# A nanobody against a bacterial phosphohistidine phosphatase

The target was a phosphohistidine phosphatase from Candidatus Marinarcus aquaticus. The site in question was built mostly from loops and helices, and it presented a mixture of charged, polar and hydrophobic side chains.

Target sequence: MMLELFLIRHAKSSWKDLTLDDFERPLNKRGKYSALFMSEKLLKKAAIPDMILCSPAKRAKATSKPFCKTLKVSNIHFDPLIYEASMHDLYTMIKQISPSHKKVFLIGHNPELNALAYELVQHQENIPTCGIVHIQFHTQLWENVTQECAKKVNFYFPKQYNDFFDYF

Starting nanobody (VHH) sequence: QVQLVESGGGLVQAGGSLRLSCAASGSTFSLYAMGWYRQAPGKQRDFLAVILSDGDTEYADSVKGRFTISRDNAKNTAYLQMNSLKVEDTAVYYCAAGRTSRNSPAYWGQGTQVTVSS

Predicted complex (target, then binder):
């Protein structure tokens, strides 16, 4: 009777080449580590998605790779709309998810992820890079998701964990 | 919206040191990532170092340990301290600034010549 959405901000970008088009900006070394680290934390919680929706920006694609590998997920879709989406665009996209998918990851960008998390579950904290807001909806159809049936289950981020700092 | 002026270049003997400065005007300097690049004649522009608005730094492997990037937000200035200079460090050195928001343009300085003699 529950749908679950994980809002995931892409990991930290590299600024070595300031001339790159933003779409092509890659992760830095810390960002690559963070994505792997957080994918392992989700595995320990048995948070295995049925589908991943991901921005096609280079940094978001790279963020998704350890999630797909660690969680053994092949059902990933790259949607250009997620890049430069408004909060409303993301909300509309979520309502269009097939009811066959019960647990969905959305890998995207701020500020629209902050705005969507606030709209759905009143989450006021900034979502840092590779941060994850876990939301449950008390409904069977994605088209019916609203604030009224939404509950924030948890908020995860790399610096929350002491063992993240073991590599620093 | 941001104007950058490099200074501190010149002629130096191999093994010597030089400190480059990049003075910024126009916008809130503290919001920008600041980078240093160089271009030798007939070569592509190479990345050297970047310092983010939060103070994080990254360096090219070729200069790690010899060059240090820093910033002084009160003076709207970024610095590149270059030690143990080699003849192959001879180039025009450029400062650049960029916001960490999507589709923000990079701004470039005019460049300053550094010549390392043997």

Every structure and outcome described here came from computational prediction, and none was measured in an experiment. Residues are numbered sequentially along each chain, without an antibody numbering scheme. A script made each variant from the baseline, meaning the best design up to that point, and the variant was judged against that baseline.

In the starting model, the nanobody's framework and its binding loops (CDRs) met the target loop carrying W15, K16 and L18. Aspartates in CDR2 paired with target K12 and R30, while R102 of CDR3 reached target Y83, H109 and E112.

## Around the target's W15 and L18

The change L52->M, in CDR2, lowered predicted affinity. The leucine had rested against target W15, whereas the methionine variant could not be placed reliably on the target. Methionine is also hydrophobic but is longer and more flexible, so hydrophobicity alone was apparently not enough at this position.

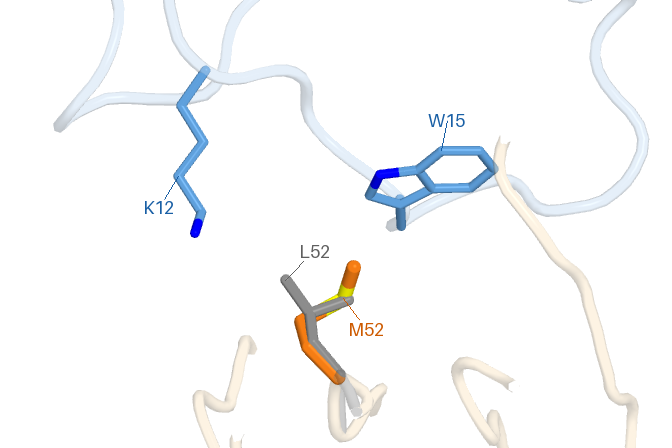
L52->M beside target K12 and W15, with the variant laid onto the earlier pose, the old side chain in gray, the new one in orange and target residues in blue. In every panel, a dashed line is a polar contact in that particular model; the text goes by what most predictions agree on, which may be fewer bonds.

With G98->V, in CDR3, predicted affinity was higher, and this variant became the baseline. Glycine had only grazed target L18, but valine lay against both W15 and L18, probably filling a gap between these hydrophobic groups.

The pose shifted as well. Binder F47 came against target W15, and binder D54 traded its salt bridge with K12 for one with R9 and a hydrogen bond to N126. Binder E58 and R102 lost their packing against target K16 and D22, respectively.

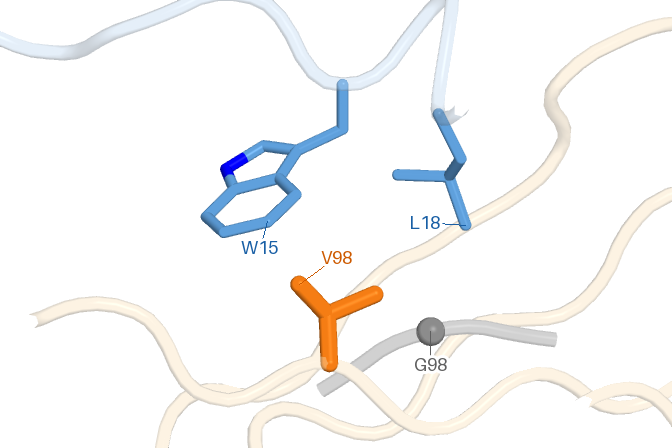
G98->V with target W15 and L18.

A33->W, in CDR1, gave a much lower predicted affinity. The alanine's methyl group had sat directly against target W15, and with tryptophan there the prediction found no dependable binding arrangement. Most likely the large indole ring needed space that the target's own tryptophan occupied.

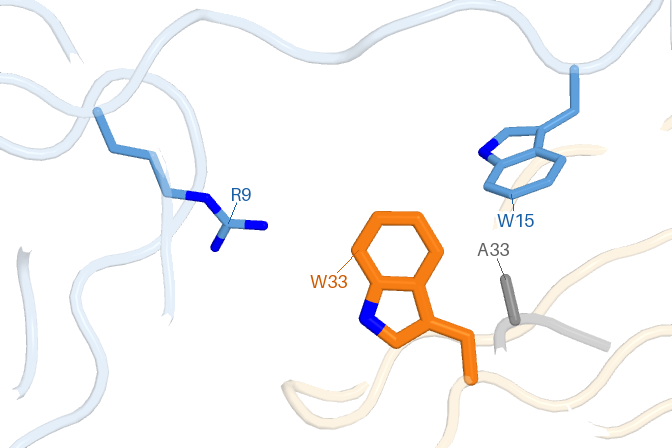
A33->W with target R9 and W15.

Predicted affinity fell with V98->T, back in CDR3. Valine had contacted target W15 and L18, while the threonine variant had no trustworthy pose. These side chains have nearly the same shape, with a hydroxyl in place of a methyl, which suggested that the valine's nonpolar character mattered as well as its size.

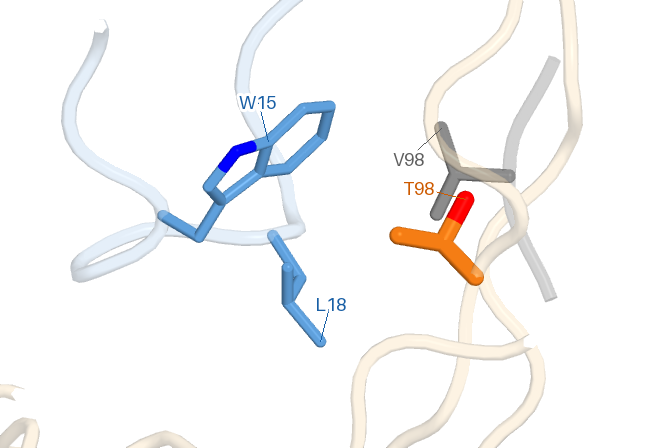
V98->T with target W15 and L18.

At the same position, V98->E left predicted affinity far lower, and the placement of the nanobody was again uncertain. A carboxylate between target W15 and L18 would have to shed water with little compensation, and the target's nearby D22 might have repelled it. Valine stayed in the baseline.

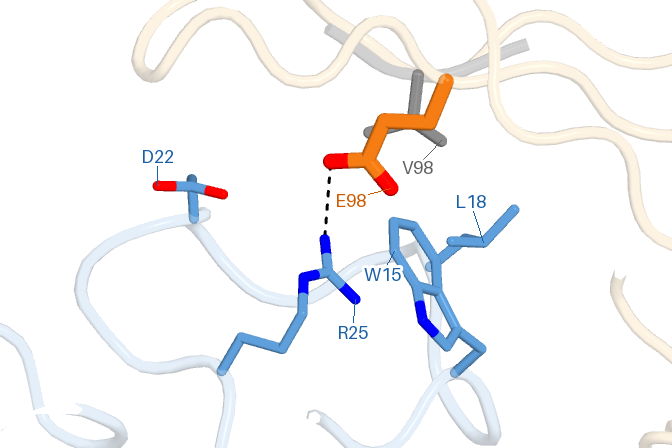
V98->E with target W15, L18, D22 and R25.

## The CDRs and the borders of the site

Made together, Y32->D in CDR1 and T100->D in CDR3 raised predicted affinity, and both were carried forward. Position 32 had no consistent target contact before or after, and position 100 gave up the threonine's contact with target W15.

The nanobody settled differently. Its D56 gained salt bridges with target R30 and K159, although its R102 came close to the like-charged target R59. Binder F47 left W15, and binder D54 lost R9 and N126. Added negative charge may have suited a site rich in lysine and arginine, but neither change could be credited separately.

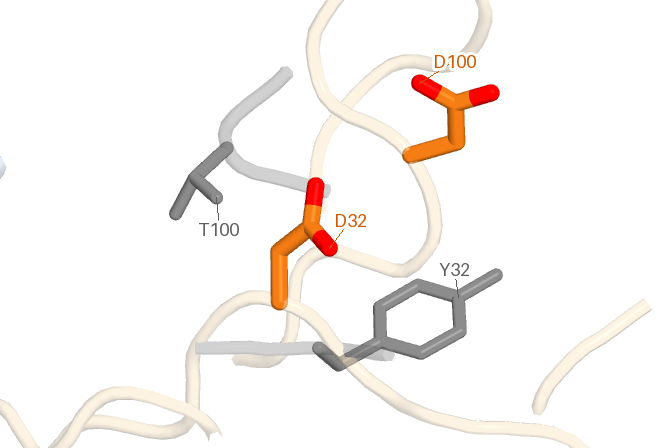
T100->D and Y32->D, with the old binder laid onto the new pose and no target residue near enough to draw.

A variant combining D56->Y and T57->R in CDR2 with A96->L in CDR3 had much lower predicted affinity. D56 had formed salt bridges with target K12, R30 and K159. Tyrosine still lay against K12 and R30 but had no charge to offer them. Position 57 had no lasting contact in either form, and the leucine at 96 pressed against target L18, which alanine had only brushed. The lost salt bridges were a plausible cause, though the other changes may have contributed.

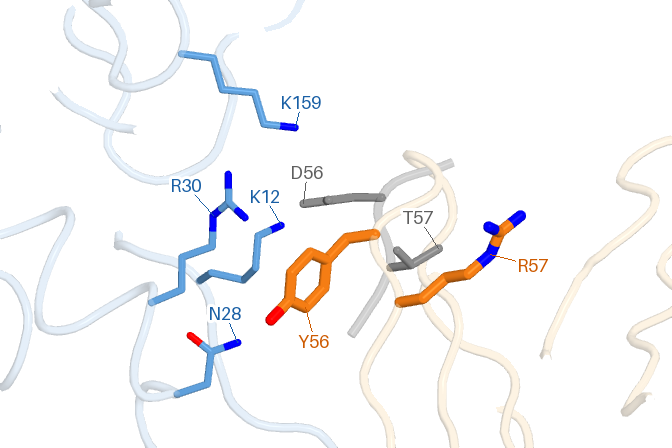
D56->Y and T57->R with target K12, N28, R30 and K159.

R99->P, in CDR3, resulted in lower predicted affinity. Neither arginine nor proline held a steady contact with the target, so the contacts did not explain the result. Proline restricts the backbone and might have altered the loop next to binder V98.

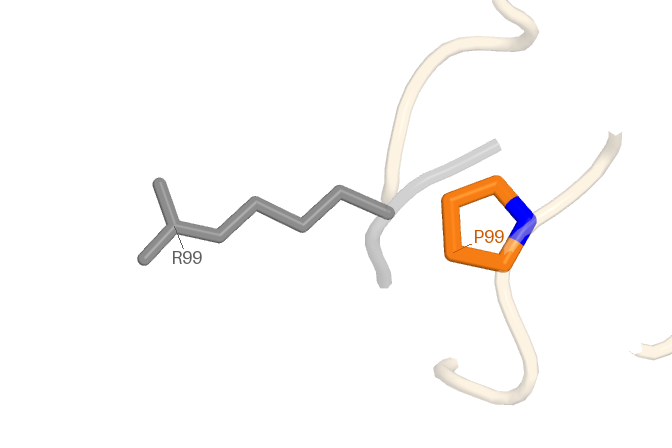
R99->P, with no target residue near enough to draw.

Further along CDR3, A106->T took predicted affinity below that of the baseline. Alanine and threonine both rested on target L18, so no partner was lost. As at position 98, a hydroxyl may have been poorly suited to the leucine's surroundings, or the added bulk may have fitted less well.

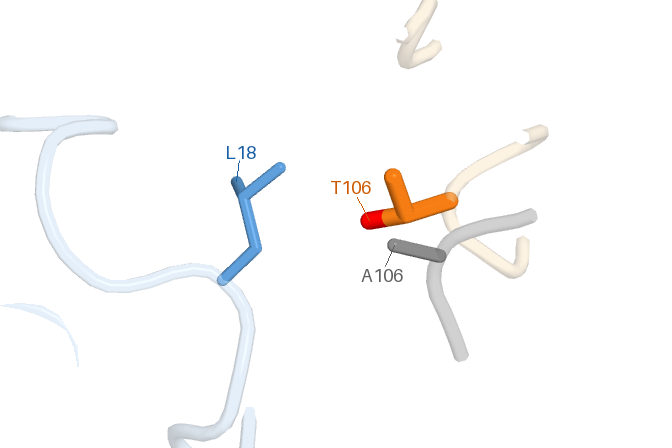
A106->T with target L18.

## Position 52 in CDR2

For L52->K, predicted affinity was lower. In this baseline the leucine made only glancing contact with target W15. Lysine lay more fully against that ring, and binder E58 gained a hydrogen bond to the W15 backbone. However, binder D56 lost its salt bridges with R30 and K159, and framework W108 lost contact with L18. A positive charge was probably unwelcome so near the target's basic residues.

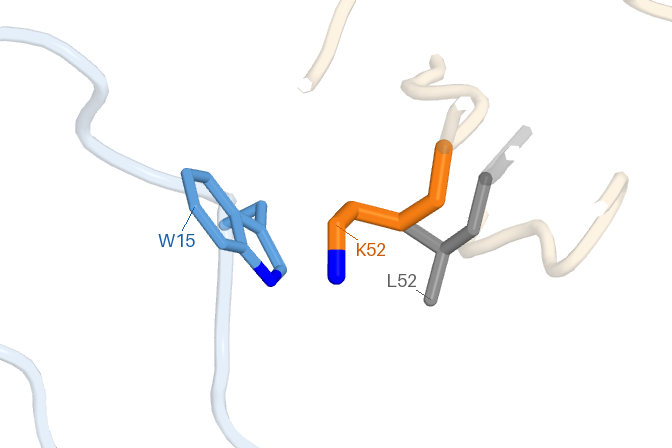
L52->K with target W15.

L52->D brought higher predicted affinity and entered the baseline. The leucine's marginal contact with target W15 gave way to a salt bridge with target K12. Taken with the methionine and lysine variants, this suggested that complementing K12 was worth more here than laying a long side chain near W15.

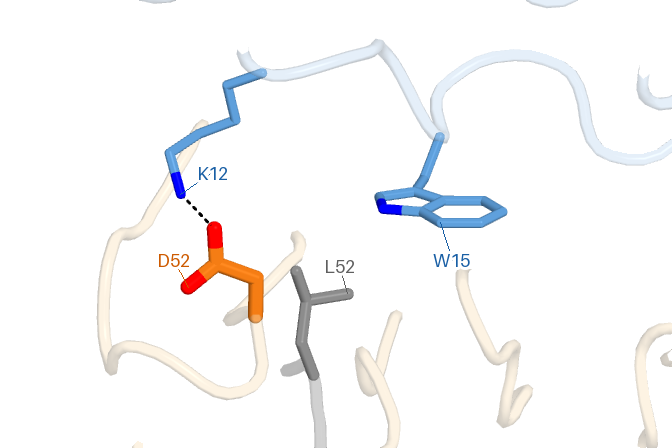
L52->D with target K12 and W15.

## Across the binding face

In CDR1, L31->F raised predicted affinity and was kept. Neither side chain touched the target consistently, so the effect was presumably indirect. Neighbouring D32 came against target W15, and binder S101 gained both contact with W15 and a hydrogen bond to target D22. Binder D100 lost contacts with target R9, W15 and R25, although these had not been steady when that aspartate was first introduced.

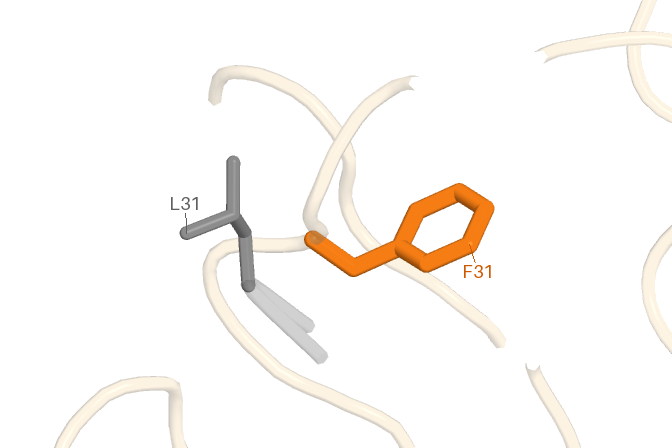
L31->F, with no target residue near enough to draw.

Predicted affinity was far lower when V50->S and D54->W in CDR2 were combined with R102->E in CDR3. V50 had lain against target W15. In this baseline, D54 had formed salt bridges with target R9 and K12 and hydrogen bonds to N126 and the T129 backbone. R102 had rested against target Y83 and H109, bonded to the backbones of Y83 and N110, and paired with E112.

The variant yielded no reliable pose. Each change removed chemistry that had matched its surroundings, so the loss could not be assigned to any one of them. Any relief of the repulsion between binder R102 and target R59 was evidently insufficient.

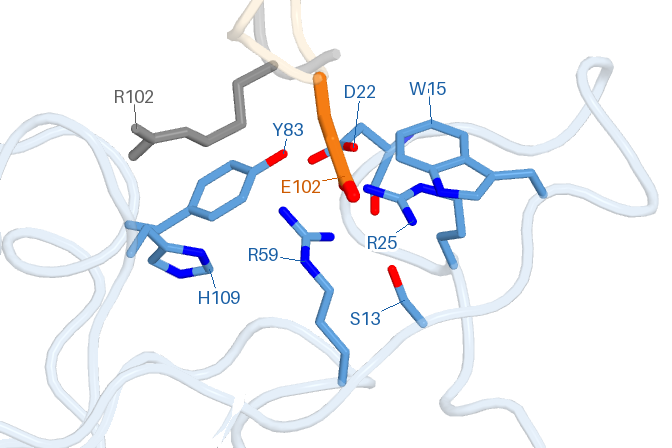
R102->E, with the variant laid onto the earlier pose, among target S13, W15, D22, R25, R59, Y83 and H109.

The combination of S53->G in CDR2 with R99->P and P105->E in CDR3 gave higher predicted affinity, and all three changes were retained. Serine had only skimmed target R9, glycine made no steady contact, and positions 99 and 105 had none before or after. The contacts therefore offered no explanation. Since R99->P alone had lowered predicted affinity in an earlier baseline, its cost was perhaps outweighed here, or absent in the new setting.

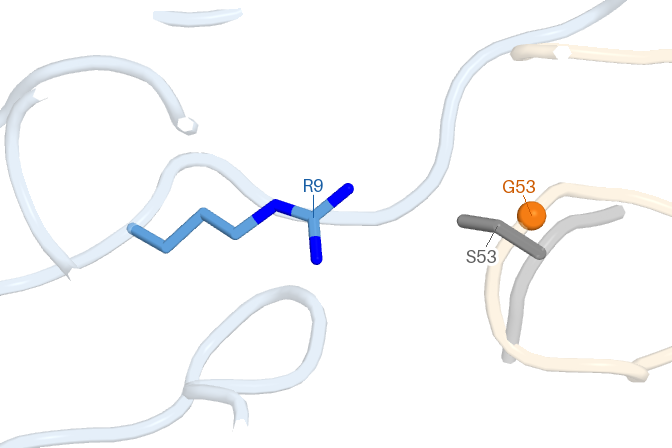
S53->G with target R9.

At the base of CDR3, A96->K lowered predicted affinity sharply. Lysine lay against target L18, which alanine had scarcely reached. Meanwhile binder D32 lost contact with W15, and binder D54 lost its salt bridge with R9 and its hydrogen bond to the T129 backbone. A long, charged side chain probably disturbed the fit around L18. The earlier variant containing A96->L was also consistent with limited room here, though it did not isolate that change.

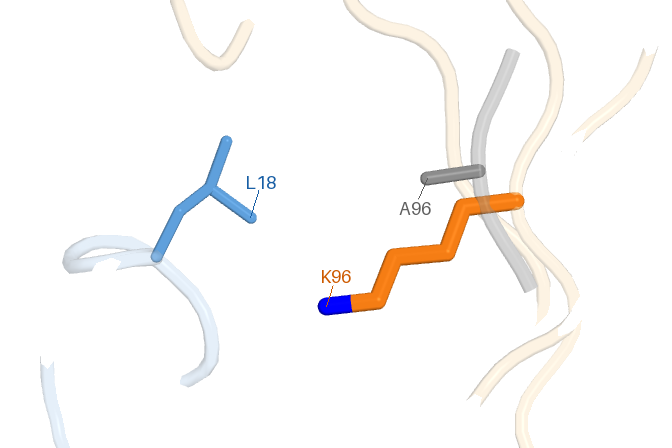
A96->K with target L18.

## The interface as a whole

The best design overall was the variant that added S53->G, R99->P and P105->E to the previously retained G98->V, Y32->D, T100->D, L52->D and L31->F. Its predicted affinity was much higher than that of the starting nanobody, and its interface was modelled with confidence.

Final sequence: QVQLVESGGGLVQAGGSLRLSCAASGSTFSFDAMGWYRQAPGKQRDFLAVIDGDGDTEYADSVKGRFTISRDNAKNTAYLQMNSLKVEDTAVYYCAAVPDSRNSEAYWGQGTQVTVSS

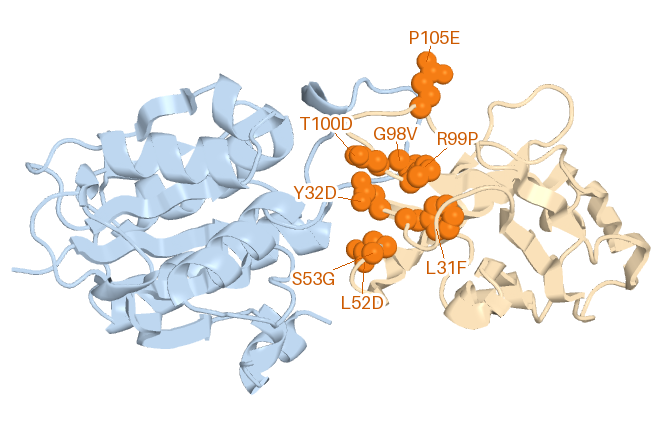
The whole final complex, with the target in pale blue, the binder in pale orange and the side chains that differ from the start as orange spheres.

The predictions favored a close, mostly nonpolar fit around target W15 and L18. Binder A33 and V50 met W15, as did D32 and S101, while Y37, A106 and W108 met L18. Valine at 98 spanned both target residues and fared better than glycine, threonine or glutamate. Alanine was preferred to the larger residues tried at 33, 96 and 106.

Beside that patch, the predictions favored an acidic CDR2, with aspartates at 52, 54 and 56 facing the target's R9, K12, R30 and K159. Binder R102 supplied a long, positive side chain toward target Y83, H109 and E112. The preference at 52 was tested directly, whereas the case for 50, 54, 56 and 102 rested on modelled contacts and combined changes.

The features to avoid, by these predictions, were added bulk or polarity at the small residues enclosing W15 and L18, positive charge at 52 or 96, and removal of the side chains that formed the salt bridges at 54, 56 and 102. Fuller contact at one position did not ensure higher predicted affinity, particularly when charge pairs were lost elsewhere.